How does a small protein grip a surface that is part grease, part charge and part bare backbone? This site on a Streptomyces 2OG-Fe(II) oxygenase family protein mixes all of these across helices, strands and loops. A binder has to cover nonpolar side chains without stranding polar groups away from water.

The target sequence: MWPPQEPGLRAATRRYQDAFVNVARRVLGLYARVLGVPADTFPLGDDVCTTTVVNNYPKWPHDGASDDEKLLLLEHADSSALTVLHQEGDYAGLQGRRPDGTWTSVTIRHDALQVFTGTLLTNWTDGRLRPGRHRVVAGGTVTRRSSAVFVHPGLDTVVAPLPASADPDGSDFEPVSVWERASGNVEEYLRVFGRPEQLAAWRENRSYVAEVTA

The starting design, a 93-residue minibinder: MVFEFLEYIFKALDYFEERGYVLLQNGNDFDDDTLTLRFAKEDEDGDLYEYIFKIFISKDKDGNIKFKVIDLKKPIKLKKPFYFYKIIFFFFP

A model of the two together, with the target as the first chain:
């Protein structure tokens, strides 16, 4: 018997997020193997926390656009554990930063997803995994679209650097509250991309949500 | 199908972009099967206005995506200059 698919945007969003979380779980297991630790060292849990964005970059102005118009999204690293990205079309404006500081374009494949390490994972691995720095530059004649799922463990998780050690000099990485990281990520997005009233409303509401999830 | 979510979103975005609307980065949201989209658009005089649409999205029995505007906030004139070149659509969990 074929179960009916739940129609509508809400159900489609949940299916999308669940699929991307499953990719994130697999990639975290691979990083655990690379680091020589058990495959379940970086658990996301059943209460995994996600934020989904859809990026819509309008068609570029004609040739001769200003330099400011050429950088659509400045260089940054995500604050997630992992970010799983899907890109549409033939757009090649997404660039990743190499260890030598140079930039490389991320090739678009409709049958592939791109994964960036976030700063939470850097904390979790005690600096052994560097965050994947990236930017978006102008480079086409059509509207460009991408979507990303930012993935964190559940909000009540405290992520401690691995291994937990009694190093006399200590680690440069302190334990991280996922709630604080996730709420800081939302605040940073609203500060950079939001309207002032959205940011103010978020700040007023933030301590209430923290009490409910704590 | 895992990418059905994007099909809903992109169909709505295409509809408005074809009509001269440019998506703004904040104030976009969804709740159940409704999508709130915030746009800017120039009128015939070159004045720039903010539009906030609330849109119900569904599929009909043939699998075709349908949507209709169920609410539209009163458009607000935007101050100039206003730059659109770094526009990101947000969903929050």
């Amino acid at each position: 018997m074929w179960p009916p698919q739940e129609p509508g945007l809400r159900a489609a969003t949940r299916r999308y997020q669940d699929a991307f979380v499953n990719v994130a779980r697999r990639v975290l297991g691979l990083y655990a193997r690379v680091l020589g630790v058990p495959a379940d060292t970086f658990p996301l849990g059943d209460d995994v926390c996600t934020t989904t964005v859809v990026n819509n970059y309008p068609k570029w102005p004609h040739d001769g656009a200003s330099d400011d118009e050429k950088l659509l999204l400045l260089e940054h690293a995500d604050s997630s554990a992992l970010t799983v990205l899907h890109q549409e079309g033939d757009y090649a404006g997404l660039q990743g930063r190499r260890p030598d500081g140079t930039w490389t374009s991320v090739t678009i494949r409709h049958d592939a997803l791109q994964v960036f390490t976030g700063t939470l994972l850097t904390n979790w691995t005690d600096g052994r995994l560097r965050p994947g720095r990236h930017r978006v530059v102008a480079g086409g004649t059509v509207t460009r679209r991408s979507s990303a799922v930012f993935v964190h463990p559940g909000l009540d998780t405290v992520v401690a650097p691995l291994p937990a050690s009694a190093d006399p000099d200590g680690s440069d990485f302190e334990p991280v509250s996922v709630w604080e990281r996730a709420s800081g990520n939302v605040e940073e997005y609203l500060r950079v991309f939001g309207r002032p009233e959205q940011l103010a409303a978020w700040r007023e509401n933030r301590s209430y949500v923290a009490e409910v999830t704590a | 199908m895992v990418f059905e979510f994007l099909e809903y979103i992109f169909k709505a975005l295409d509809y408005f972009e074809e009509r001269g609307y440019v998506l703004l980065q904040n104030g976009n949201d969804f709740d159940d099967d409704t999508l709130t989209l915030r746009f800017a658009k120039e009128d015939e005089d070159g004045d720039l206005y903010e539009y906030i649409f609330k849109i119900f999205i569904s599929k009909d029995k043939d699998g075709n995506i349908k949507f209709k505007v169920i609410d539209l906030k009163k458009p607000i004139k935007l101050k100039k200059p206003f730059y659109f070149y770094k526009i990101i659509f947000f969903f929050f969990p």

Nothing here was tested at the bench: structures and binding effects alike are a model's predictions. Each variant is compared with the parent sequence, the best design up to that point, and mutations always refer to the binder.

## Glu17 and Phe89

Glu17→Ile/Phe89→Trp is predicted to leave binding about the same. In the binder's helix, isoleucine gives up glutamate's hydrogen bond to target Asn56 and salt bridge to Arg145. On the binder's fourth strand, tryptophan rests on target Val53, losing the backbone pairing with Val54. The contacts don't explain why these losses cost nothing. The parent sequence stays.

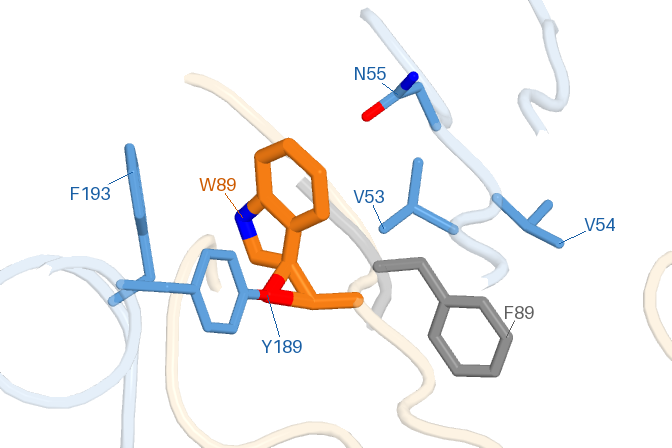
Phe89→Trp near target Val53 and Val54, with the old side chain gray, the new one orange and target residues blue. In every panel, a dashed line is a polar contact in that particular model; the text follows the consensus of the predictions, so the two can differ.

## Ile9 and Phe89

Ile9→Leu/Phe89→Val is predicted to be harmless, though no help. The binder shifts: Leu9 settles against target Val54, while Val89 leaves that residue for Tyr189. One nonpolar contact may simply replace another, and neither mutation is kept.

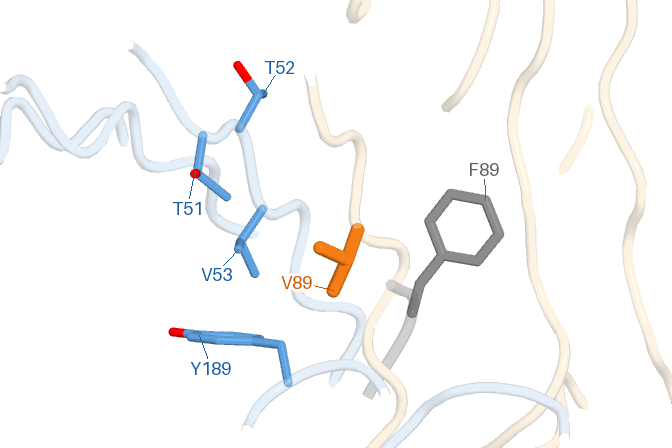
Phe89→Val near target Val53 and Tyr189, with the old binder laid onto the new pose.

## Val2 and Ile88

With Val2→Leu/Ile88→Met, predicted binding hardly moves. Near the binder's N-terminus, position 2 trades target Ala19 for Tyr16. Strand residue 88 loses target Leu73 and only grazes Val54 and Asn55. The parent sequence is unchanged.

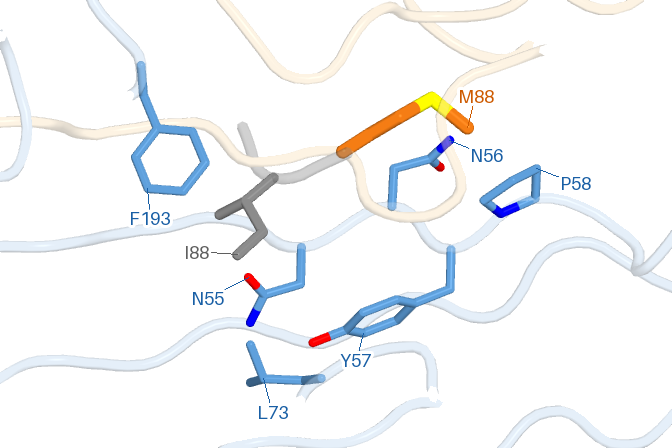
Ile88→Met near target Asn55 and Leu73.

## Phe3 and Pro93

Phe3→Thr/Pro93→Asn is predicted to be neutral and is set aside. Small, polar threonine abandons the ring's contacts with target Tyr16, Phe20 and His86, and the C-terminal asparagine merely brushes the surface. Binder Lys86 gains a backbone hydrogen bond to target Asn56, which may offset the loss.

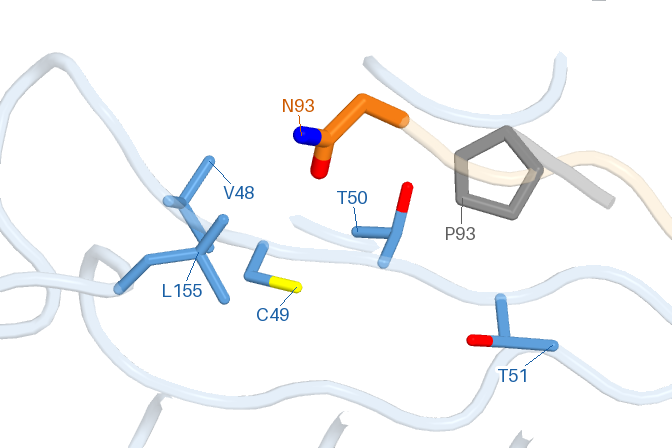
Pro93→Asn beside target Val48, Cys49 and Thr50.

## Met1 and Glu4

Met1→Ala/Glu4→Pro makes no real difference to predicted binding. Met1 had little contact to lose, while proline removes the helix's salt bridge to target Arg15. That charge pair appears dispensable in this pose. Neither mutation carries forward.

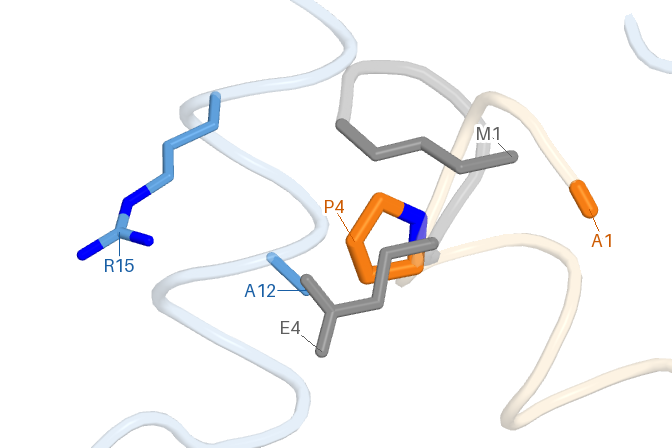
Met1→Ala/Glu4→Pro near target Ala12 and Arg15.

## Gly27 and Tyr85

Gly27→Val/Tyr85→Asn is predicted to boost binding greatly. In a binder loop, valine reaches target Leu190 with a side chain that glycine lacks, and its backbone hydrogen-bonds to Gln198. On the fourth strand, Tyr85 only skimmed target Glu69 and Leu72, whereas Asn85 lies against Asn56 and Tyr57 and pairs backbones with Asn56.

The binder moves, and its Ile87 now pairs with target Val54. A better-aligned strand and a nonpolar loop anchor plausibly explain the gain, though their shares cannot be separated. This becomes the parent sequence.

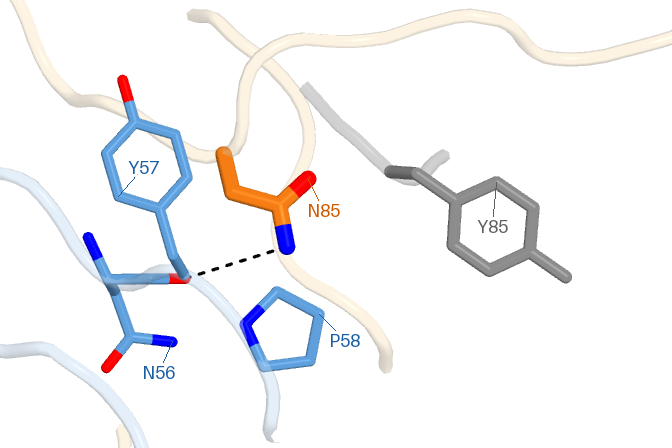
Tyr85→Asn by target Asn56, Tyr57 and Pro58, with the old binder laid onto the new pose.

## Phe3 and Phe10

Phe3→Met/Phe10→Met is predicted to impair binding. Met3 keeps the ring's partners, target Tyr16, Phe20 and His86. In the helix, Met10 retains target Arg145 but loses Val54 and Glu88, and binder Lys86 drops its hydrogen bond to target Tyr57. A flexible chain may fill position 10 less well than a flat ring. The variant is discarded.

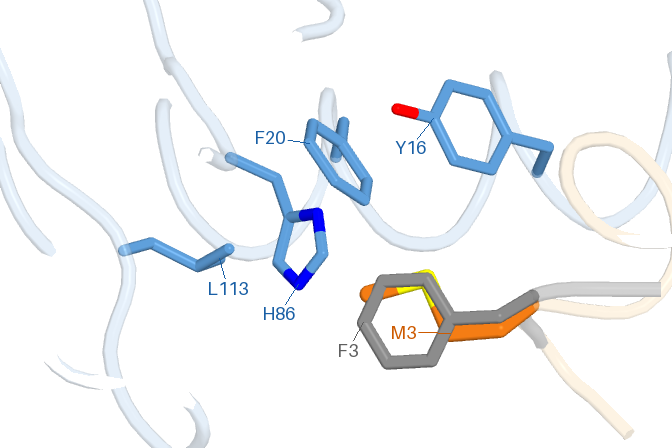
Phe3→Met among target Tyr16, Phe20 and His86.

## Gln25 and Phe91

Gln25→Asn/Phe91→Arg is predicted to bind better. Loop residue 25 touches target Phe193 either way. At the strand's end, arginine preserves the contact with target Gln17 and backbone pairing with Thr50, and adds a salt bridge to Asp18. This polar patch seems to suit arginine despite the like charge of nearby target Arg14. Both mutations join the parent sequence.

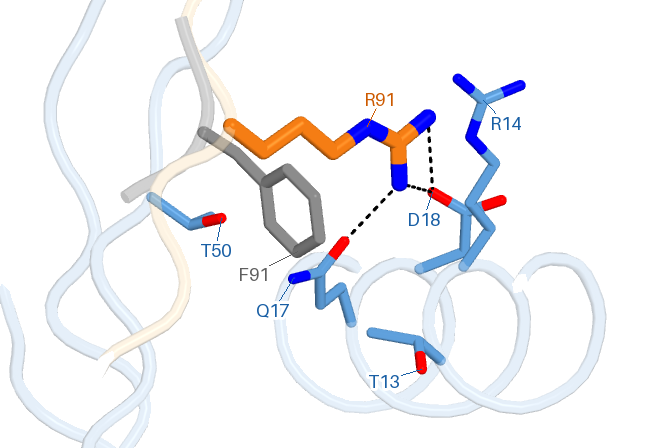
Phe91→Arg near target Arg14, Gln17, Asp18 and Thr50.

## Val27 and Asn85

Lengthening both side chains with Val27→Ile/Asn85→Gln leaves predicted binding level. Isoleucine adds target Tyr189 to valine's contacts with Leu190, Phe193 and Gly194. Glutamine swaps target Tyr57 for Pro58 but keeps the backbone bond to Asn56. Both positions apparently tolerate an extra carbon, and the parent sequence stands.

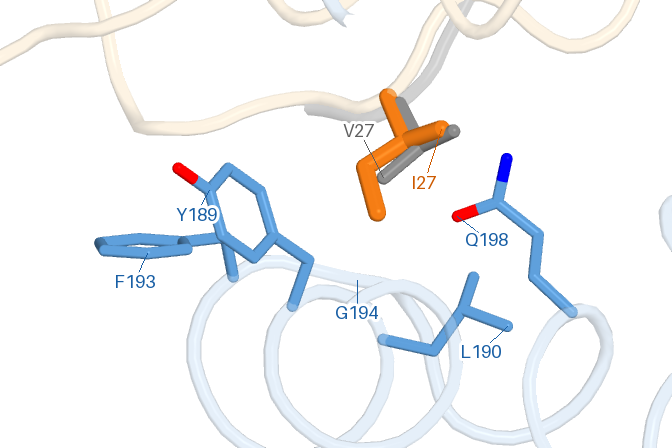
Val27→Ile against target Tyr189, Leu190, Phe193 and Gly194.

## Ile52 and Lys61

Ile52→Leu/Lys61→Asp is predicted to be helpful. On the binder's second strand, leucine lies against target Arg195, which isoleucine only grazed. Loop position 61 has no lasting target contact in either form.

Elsewhere, binder Phe30 reaches target Trp202 and binder Asp31 forms a salt bridge with target Arg14, although binder Asp29 loses its bridge to target Arg195. The benefit may partly come from this reseated loop. Both mutations are kept.

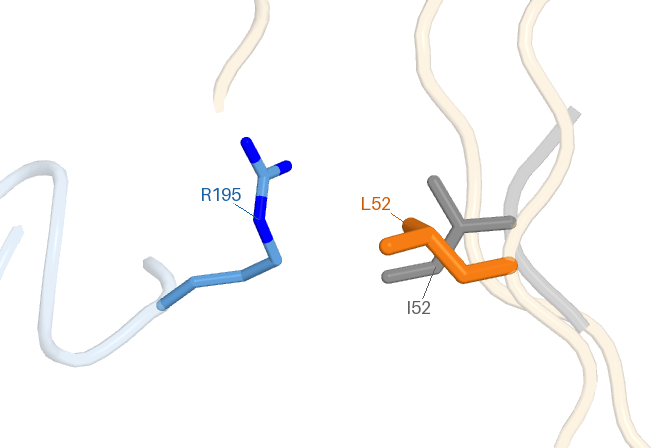
Ile52→Leu beside target Arg195.

## Val27 and Arg91

Val27→Gly/Arg91→Tyr is predicted to diminish binding sharply. Glycine makes backbone hydrogen bonds to target Phe193 and Arg195 but surrenders valine's nonpolar contacts. Tyrosine loses both the salt bridge to target Asp18 and the pairing with Thr50. Either loss could account for much of the drop, and the parent sequence is retained.

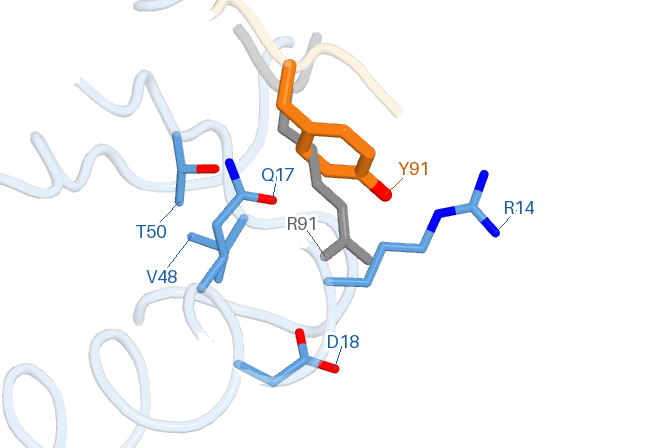
Arg91→Tyr near target Gln17, Asp18 and Thr50.

## Asp33 and Phe90

The model expects Asp33→Glu/Phe90→Lys to bind worse. The short loop aspartate hydrogen-bonds to the backbone of target Leu9 and Arg10, which the longer glutamate fails to do. On the strand, lysine hydrogen-bonds to target Thr51 but loses the ring's contacts with Tyr189 and Leu190. A charge is probably a poor trade in this greasy patch. Neither mutation is adopted.

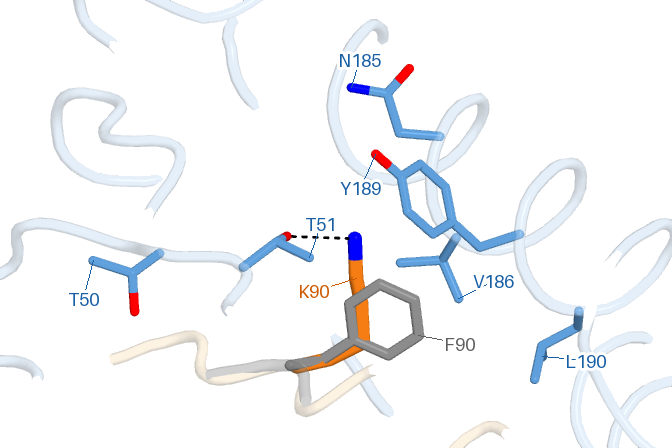
Phe90→Lys near target Thr51, Val186, Tyr189 and Leu190.

## Phe3 and Ile87

Phe3→Leu/Ile87→Asp is predicted to be very harmful and is dropped. Leucine loses target His86 and scarcely reaches Tyr16. Asp87 no longer pairs backbones with target Val54, and the binder shifts. Aspartate is a poor strand former, and the earlier variant with Thr3 was neutral, so position 87 is the likelier cause, though neither mutation is tested alone.

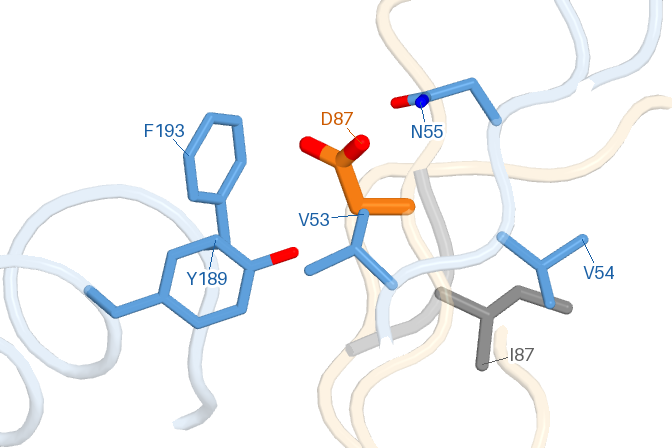
Ile87→Asp beside target Val53, Val54 and Asn55.

## Asp29 and Phe84

Predicted binding declines with Asp29→Thr/Phe84→Met. Threonine exchanges a hydrogen bond to target Gln198 for contact with Glu211, while loop position 84 stays clear of the target. Binder Phe30 and Asp31 also lose their holds on target Trp202 and Arg14, suggesting a disturbed loop. The parent sequence stays.

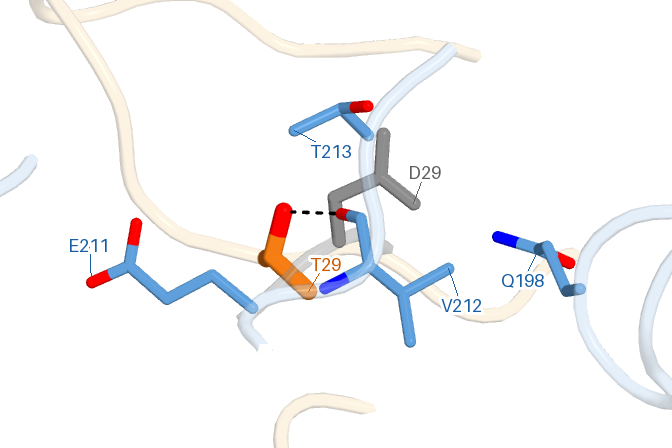
Asp29→Thr near target Gln198 and Glu211.

## Asp32 and Ile88

Asp32→Met/Ile88→Trp is predicted to impair binding and is not kept. Loop residue Met32 gains a backbone bond to target Arg10. Tryptophan keeps target Val53 and Tyr189 but trades Phe193 for Thr51, and binder Val27 loses its nonpolar contacts. The bulky ring may crowd that anchor out of place.

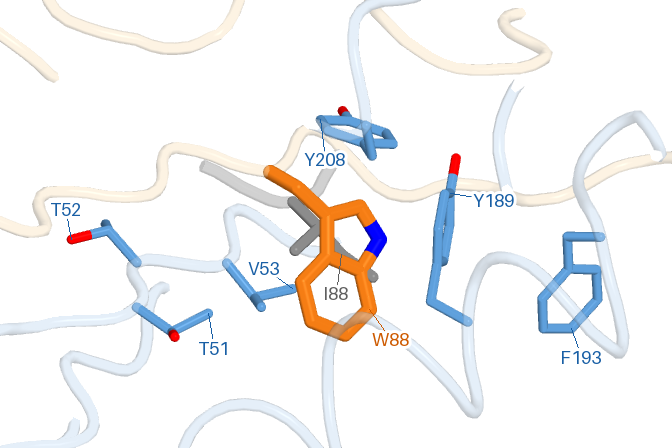
Ile88→Trp among target Thr51, Val53, Tyr189 and Phe193.

## Met1 and Phe10

Met1→Ser/Phe10→Tyr is predicted to be harmless, with no gain to carry forward. Position 1 still just brushes target Arg15. Tyrosine keeps the ring's contacts with target Glu88 and Arg145 and adds a hydrogen bond involving backbone with the latter, so an aromatic ring seems sufficient here.

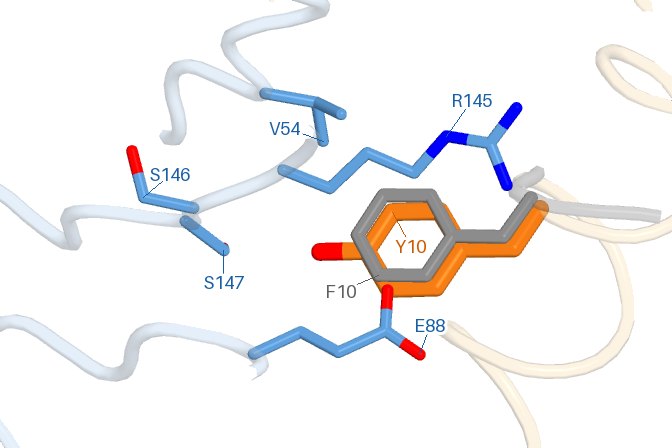
Phe10→Tyr near target Glu88 and Arg145.

## What this target wants

The best design carries Gln25→Asn/Gly27→Val/Ile52→Leu/Lys61→Asp/Tyr85→Asn/Phe91→Arg. It is predicted to bind far better than the start, with a confidently modelled interface.

Its sequence: MVFEFLEYIFKALDYFEERGYVLLNNVNDFDDDTLTLRFAKEDEDGDLYEYLFKIFISKDDDGNIKFKVIDLKKPIKLKKPFYFNKIIFFRFP

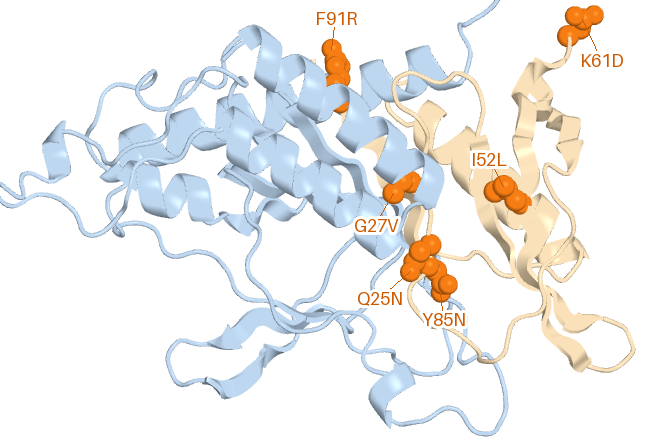
The final complex, with the target pale blue, the binder pale orange and side chains that differ from the start as orange spheres.

Above all, the predictions favor a strand that pairs with the target's backbone: binder positions 85, 87, 89 and 91 meet target Asn56, Val54, Thr52 and Thr50. Along it, they favor asparagine or glutamine at 85, isoleucine at 87 and 88, phenylalanine at 90 facing target Tyr189 and Leu190, and arginine at 91 for target Asp18.

Around the strand, they favor valine or isoleucine at binder position 27 against target Leu190 and Phe193, leucine at 52 against target Arg195, an aromatic ring at 10, and aspartates at 29, 31 and 33 for polar contacts. Position 1 appears forgiving.

They argue against a charge at 87 or 90, tryptophan at 88, and glycine at 27 combined with tyrosine at 91. Because every mutation came with a partner, these preferences for individual positions remain inferences.